# Designing a minibinder for a grass disease resistance domain

A tyrosine stands out on this target's binding surface, its ring set among acidic side chains and beside a helix bearing small and hydrophobic residues. The target is a disease resistance N-terminal domain-containing protein from the grasses (Poaceae), and the binder is an 87-residue miniprotein.

Target sequence: MEKFLVSAATGALNPVLEKLAAVLGDEDKCFKGMRGEVKSLTEELGAMHAFLKKMSEEESPDTQDRAWIKEVLEFSYDIEDSLDDFMIRVDDKSTKPDNFINKCKNLITKTMNHSRIAKAIQYLKAQVKEVG

Starting binder sequence: SELKKEKIIEYLEEAIEKLPRSDFTLKLYEVVDQLKGDKEKVFEILKALFKKYPKYGKYFIHAIKQVFGEEAGEELEEELEEIAAEQ

Predicted complex (target, then binder):
Amino acid sequence: MEKFLVSAATGALNPVLEKLAAVLGDEDKCFKGMRGEVKSLTEELGAMHAFLKKMSEEESPDTQDRAWIKEVLEFSYDIEDSLDDFMIRVDDKSTKPDNFINKCKNLITKTMNHSRIAKAIQYLKAQVKEVG
Amino acid sequence: SELKKEKIIEYLEEAIEKLPRSDFTLKLYEVVDQLKGDKEKVFEILKALFKKYPKYGKYFIHAIKQVFGEEAGEELEEELEEIAAEQ
Repeated sequence: MEKFLVSAATGALNPVLEKLAAVLGDEDKCFKGMRGEVKSLTEELGAMHAFLKKMSEEESPDTQDRAWIKEVLEFSYDIEDSLDDFMIRVDDKSTKPDNFINKCKNLITKTMNHSRIAKAIQYLKAQVKEVG
Repeated sequence: SELKKEKIIEYLEEAIEKLPRSDFTLKLYEVVDQLKGDKEKVFEILKALFKKYPKYGKYFIHAIKQVFGEEAGEELEEELEEIAAEQ
């Protein structure tokens, strides 16, 4: 039974968000050119995390939701690997996008292909910005 | 018991060897949930697995944080770091 799937995906995505926040807070690692992009990715993945938490309060995700949750789980591991590699590098001044940025974008693109979930996430994002 | 612990270790080793990370993770969560009343036994199992599969340590930490909480995950992380320093 896949009753642990939401918990597993939540558990994999949470350290990604923590490490993205650490990159944003590290002025030596997060150059001005990448700060806006990393912040935007963090907000998008944060909305996915919030949606996963909301799903854990509801019971059975349907078959397409389970496919997306499994993609989140798999991509989060890949993103975390890339973030770990990036954070180990000392004095790296590469002008090319880092692998973790591209992998985050890939997960976001995958999420947009799940129309029901993408709509729900955009609704959550709109509610956060409503007060703004 | 020791015998049951060794069988759980063999089960999870086989899952690591044969399954994608997502399928292994689901089995890991199932085992950790079944043993959640015995955190020390869970830690012993995960440390034994870490010695053979050190790259899986972060997945063990993720699961412990989800099931036992952040402090327990930090405890496991420190213990795994000690094992890594010895190897």

All structures here, and all verdicts on stronger, weaker or unchanged binding, come from computation rather than measurement.

The tyrosine is Y77, and the target's E74, D78, E80, D81 and D84 lie around it. The binder presents its second and fourth helices to this surface. Each variant is made from, and compared with, the best design so far, called the working design. Replacements are always in the binder.

## L to A at position 26

With L to A at position 26, predicted affinity falls. Both side chains touch target L5 from the second helix, but alanine offers less hydrophobic surface, which probably loosens the fit. Nearby, binder S22 and T25 lose their hydrogen bonds to the target.

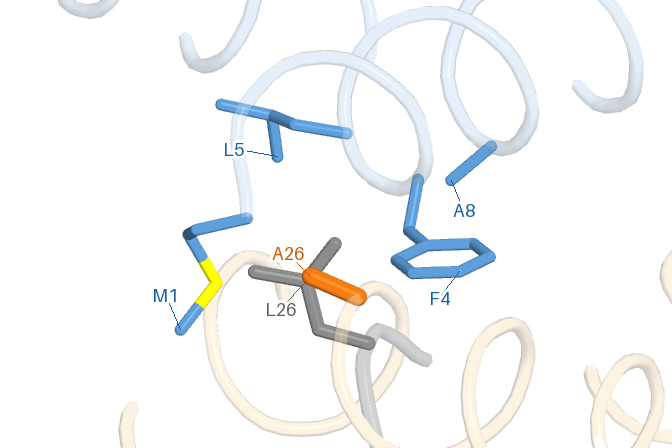
L to A at position 26 beside target F4, L5 and A8, with the old side chain gray, the new one orange and target residues blue. In every panel, a dashed line is a polar contact in that particular model; a bond that most other predictions lack is treated as absent in the text.

## R to H at position 21

R to H at position 21 is predicted to be very damaging. Arginine, in the second helix, lies against target Y77 and forms salt bridges with D78 and D81. Histidine is shorter and mostly uncharged, so it seems ill suited to this acidic patch. The variant cannot be placed reliably on the target.

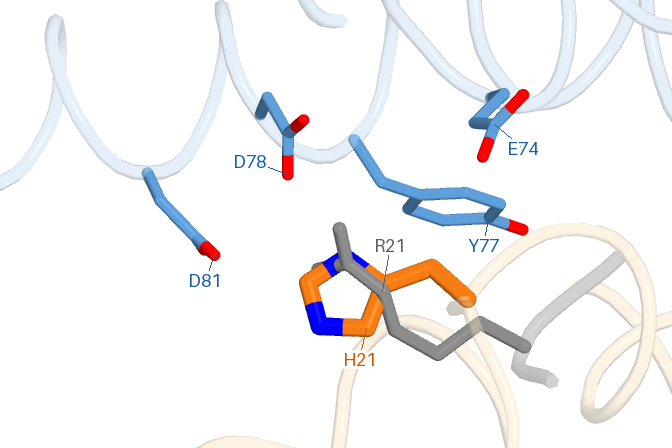
R to H at position 21, with target E74, Y77, D78 and D81.

## T to I at position 25

The variant with T to I at position 25 is predicted to bind better. Isoleucine, in the second helix, gives up threonine's hydrogen bond to target Y77 but still rests against L73 and Y77. The larger nonpolar surface probably more than repays the lost bond. Binder R21 also shifts from target Y77 and D81 toward E74. The working design now carries I25.

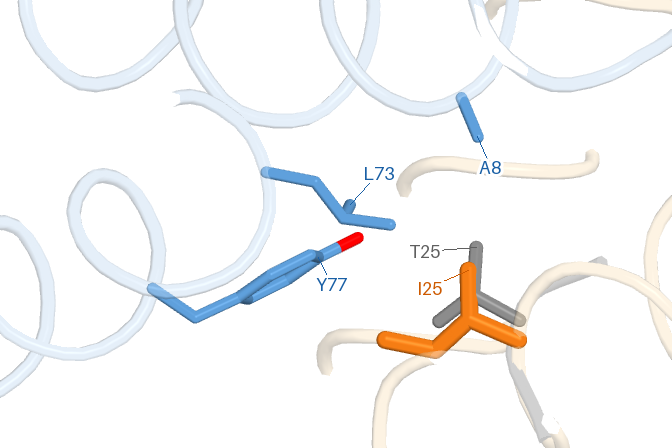
T to I at position 25, with target A8, L73 and Y77.

## R to Y at position 21 and Q to Y at position 66

Combining R to Y at position 21 with Q to Y at position 66 makes predicted affinity fall steeply. R21 forms salt bridges with target E74 and D78 and a hydrogen bond to the E74 backbone, whereas Y21 makes no lasting contact. In the fourth helix, Y66 touches target F4 and S7 instead of T10 and G11. The lost charge is a likely cause, though the two effects cannot be separated.

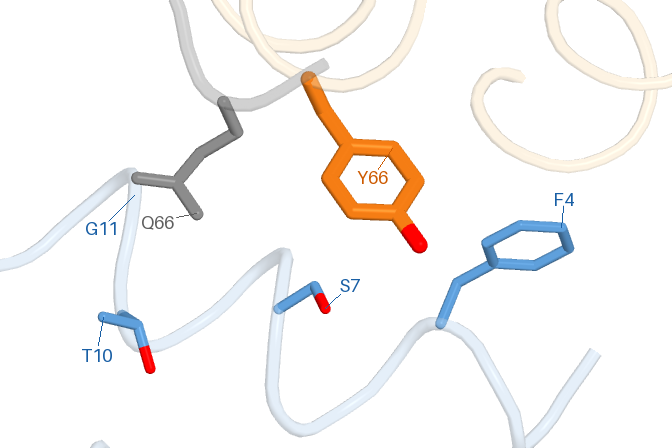
Q to Y at position 66, with target F4, S7, T10 and G11.

## R to L at position 21 and Y to E at position 29

R to L at position 21 together with Y to E at position 29 is predicted to bind far worse. No dependable binding arrangement emerges. Leucine cannot form salt bridges, and glutamate puts a charge where the second helix's Y29 ring covers target F4, S7 and A8. Either could be responsible.

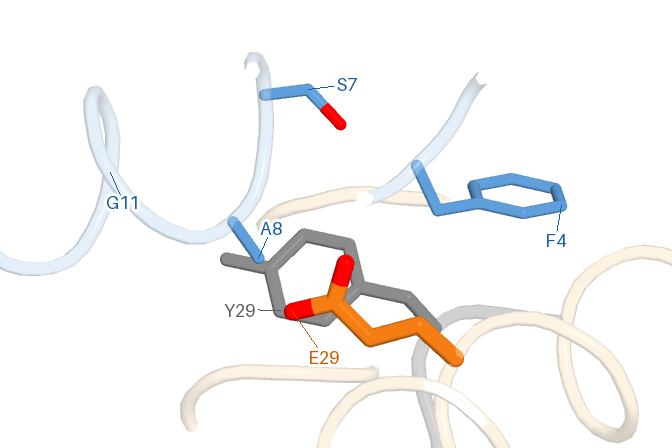
Y to E at position 29, with target F4, S7, A8 and G11.

## R to H at position 21, with I25 present

On the I25 background, R to H at position 21 is predicted to be damaging. Arginine's links to target E74 and D78 vanish, and histidine finds no stable partner. This again suggests a need for reach and positive charge.

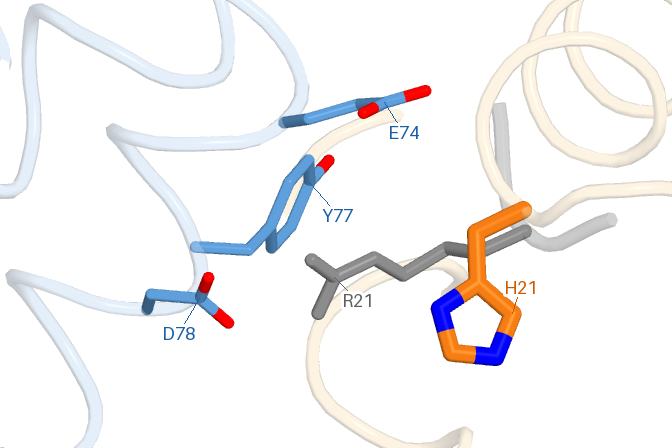
R to H at position 21, with target E74, Y77 and D78.

## Y to F at position 59

Predicted affinity falls sharply with Y to F at position 59. Both rings lie against target Y77 from the fourth helix, and only a hydroxyl is removed. Binder Y29 and Q66 lose touch with target S7 and T10, respectively, but the contacts do not explain so large a penalty.

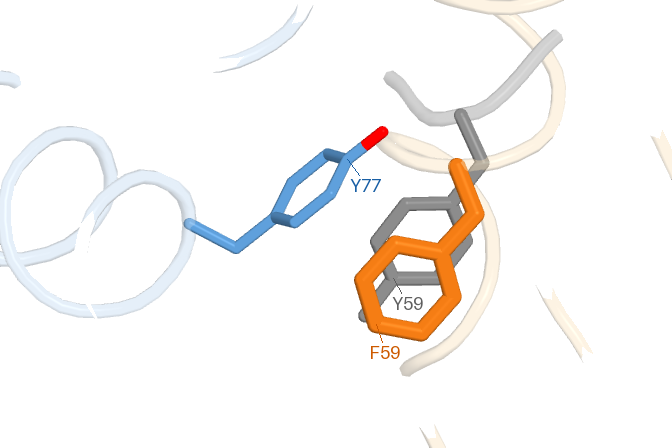
Y to F at position 59, with target Y77.

## S to A at position 22 and Y to R at position 59

S to A at position 22, paired with Y to R at position 59, is predicted to bind worse. In the second helix, A22 keeps a hydrogen bond from its backbone to target E74 but lacks the one made by serine's hydroxyl. R59 still touches target Y77, though without an aromatic ring. Either loss could contribute.

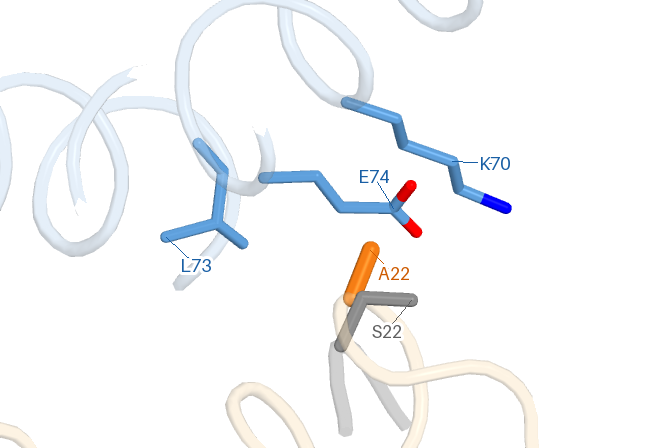
S to A at position 22, with target K70, L73 and E74.

## K to I at position 27 and E to A at position 70

For K to I at position 27 plus E to A at position 70, predicted affinity falls. K27, in the second helix, touches target M1, while E70, in the fifth, sits near the like-charged target E18. Neither new residue holds a contact. Removing a possible repulsion is evidently not enough in this combination.

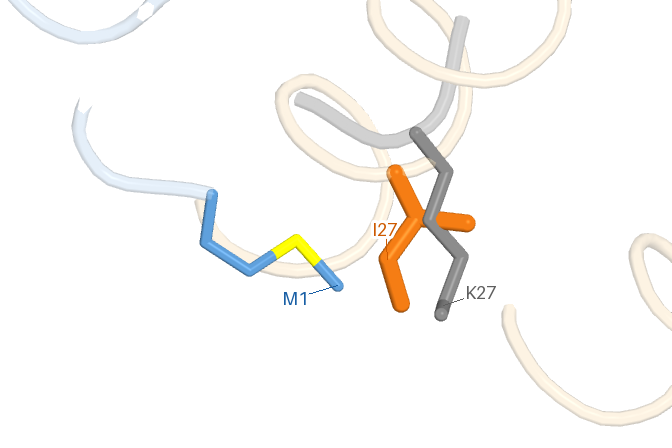
K to I at position 27, with target M1.

## Y to L at position 59

Y to L at position 59 is predicted to be highly damaging. Leucine still meets target Y77, while binder R21 loses its salt bridge to target E74. Since phenylalanine also fares badly, hydrophobic contact alone seems insufficient here. Tyrosine's shape and polar tip may both matter.

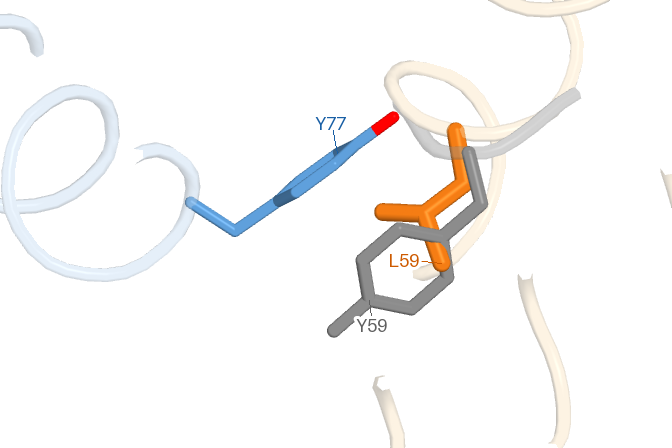
Y to L at position 59, with target Y77.

## Y to V at position 29

With Y to V at position 29, the binder is predicted to bind much worse. Valine keeps the contact with target F4 but loses S7 and A8, and binder Q66 moves off target T10 and G11. Small target residues probably leave room that a short side chain cannot fill.

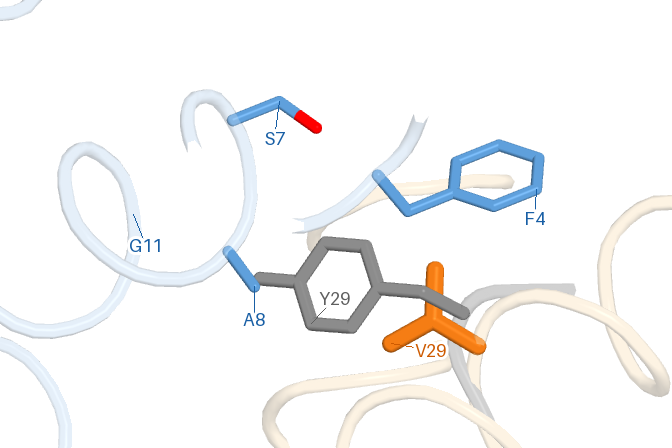
Y to V at position 29, with target F4, S7, A8 and G11.

## R to Y at position 21 and Y to F at position 29

Predicted affinity falls a long way when R to Y at position 21 accompanies Y to F at position 29. The modelled complex is too uncertain for its contacts to be read. The pair removes both the charge facing target E74 and D78 and the hydroxyl of the ring facing F4, S7 and A8.

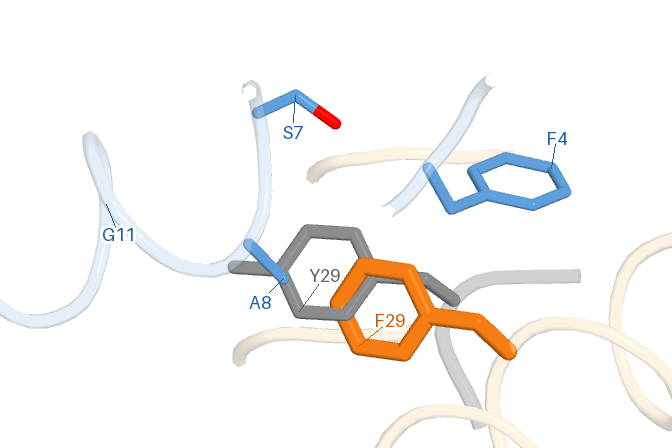
Y to F at position 29, with target F4, S7, A8 and G11.

## Y to F at position 29

Alone, Y to F at position 29 is predicted to be severely damaging. The ring still covers target F4 and A8 but no longer reaches S7, and binder H62 loses its hold on target P15 and E80. The hydroxyl may help seat the ring, although no hydrogen bond from it is seen.

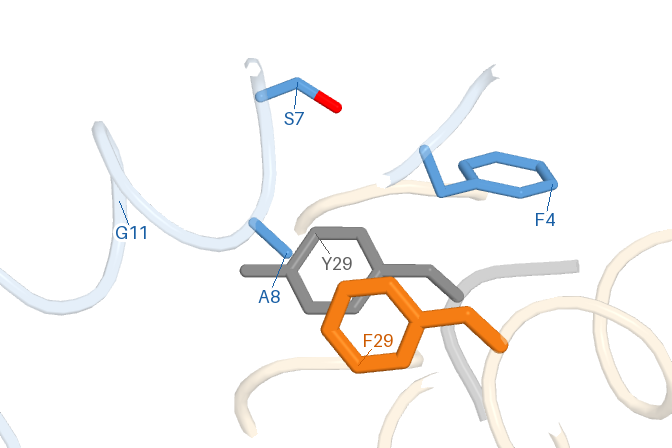
Y to F at position 29, with target F4, S7, A8 and G11.

## Y to F at position 29 and E to K at position 77

Y to F at position 29 with E to K at position 77 is predicted to bind worse. F29 again misses target S7, and binder I25 loses target L73. Binder position 77, in the fifth helix, makes no persistent contact with either side chain. The penalty is smaller than with F29 alone, perhaps because added positive charge suits an acidic target.

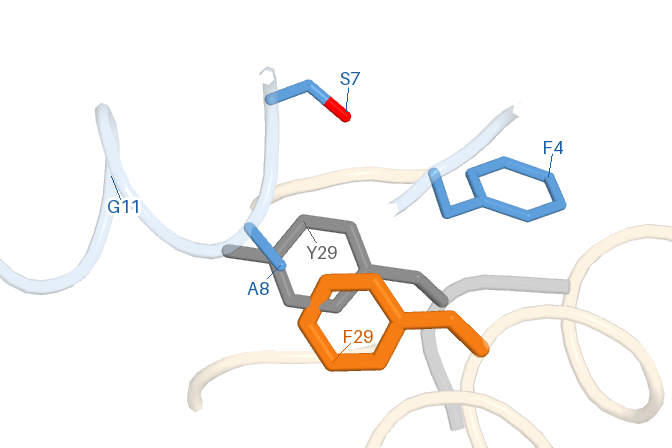
Y to F at position 29, with target F4, S7, A8 and G11.

## H to N at position 62 and F to L at position 68

With H to N at position 62 and F to L at position 68, both in the fourth helix, predicted affinity rises. H62 touches target P15, Y77 and E80, hydrogen bonding to the last. N62 instead nestles against G11 and hydrogen bonds to its backbone and to Y77. Glycine's exposed backbone plausibly suits a small amide. Position 68 stays clear of the target, but an indirect contribution cannot be excluded. Both replacements enter the working design.

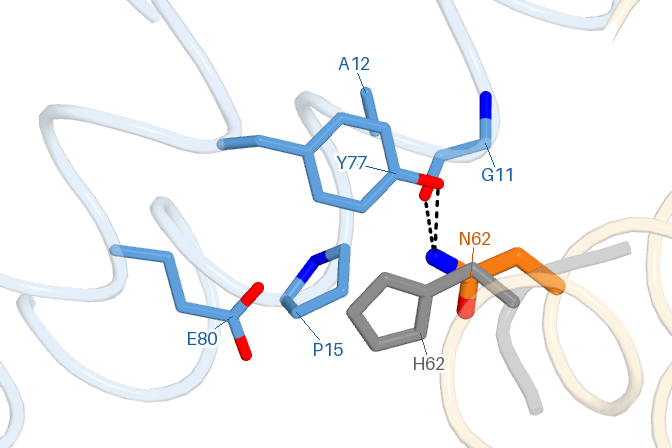
H to N at position 62, with target G11, A12, P15, Y77 and E80.

## D to P at position 33

D to P at position 33 is predicted to bind far worse. Aspartate leans on target F4 from the second helix, and proline loses that contact. Proline lacks a backbone NH and may distort the helix, which could explain why binder R21 and N62 also lose their hydrogen bonds to the target backbone.

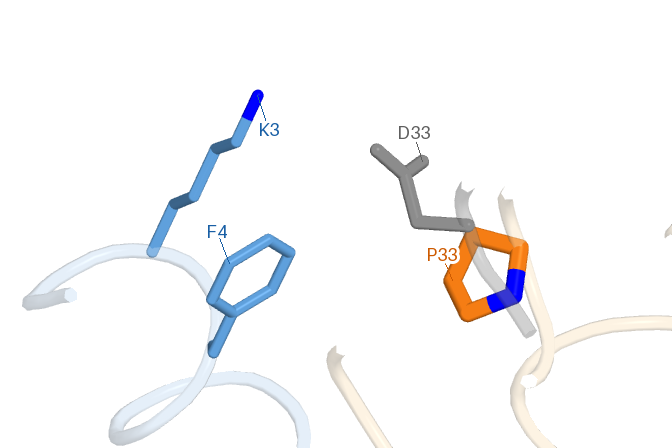
D to P at position 33, with target K3 and F4.

## V to I at position 67

V to I at position 67 is predicted to be advantageous. Neither side chain maintains contact with the target, but the neighboring binder Q66 gains a hydrogen bond to target S7. The extra carbon may subtly reposition the fourth helix. I67 joins the working design.

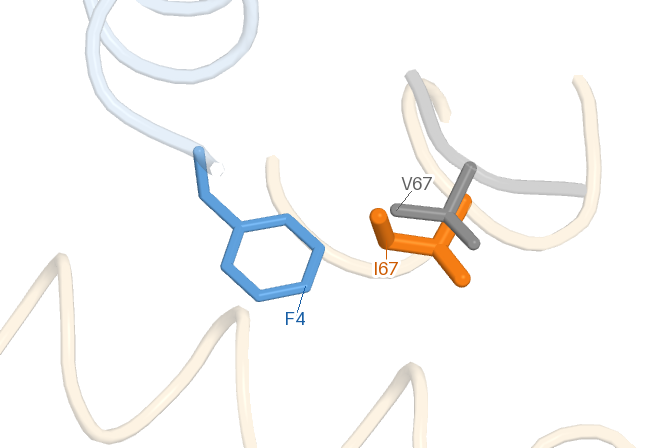
V to I at position 67, with target F4.

## The final design

The best design overall carries I25, N62, I67 and L68. It is predicted to bind far better than the starting design, and its interface is modelled with confidence.

Final binder sequence: SELKKEKIIEYLEEAIEKLPRSDFILKLYEVVDQLKGDKEKVFEILKALFKKYPKYGKYFINAIKQILGEEAGEELEEELEEIAAEQ

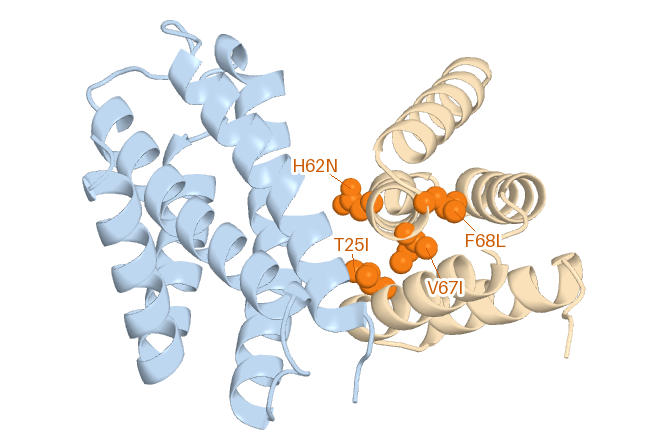
The whole final complex, with the target pale blue, the binder pale orange and side chains that differ from the start as orange spheres.

## What this target wants from a binder

At the acidic patch, the predictions favor long, positive side chains: R21 pairs with target E74 and D78, and the untested K58 with D81 and D84. Binder S22 adds hydrogen bonds to target E74.

Around target Y77, they favor nonpolar isoleucine at position 25 and tyrosine at 59. A small amide at 62 bridges target Y77 and G11, though its predicted benefit is seen only alongside L68. Against target F4, L5, S7 and A8, they favor leucine at 26 and a full tyrosine at 29, with a polar Q66 reaching S7 and isoleucine beside it at 67.

The changes to avoid, by these predictions, are removing the charge at 21, shrinking 26 or 29, replacing either interface tyrosine even with phenylalanine, and putting proline at 33.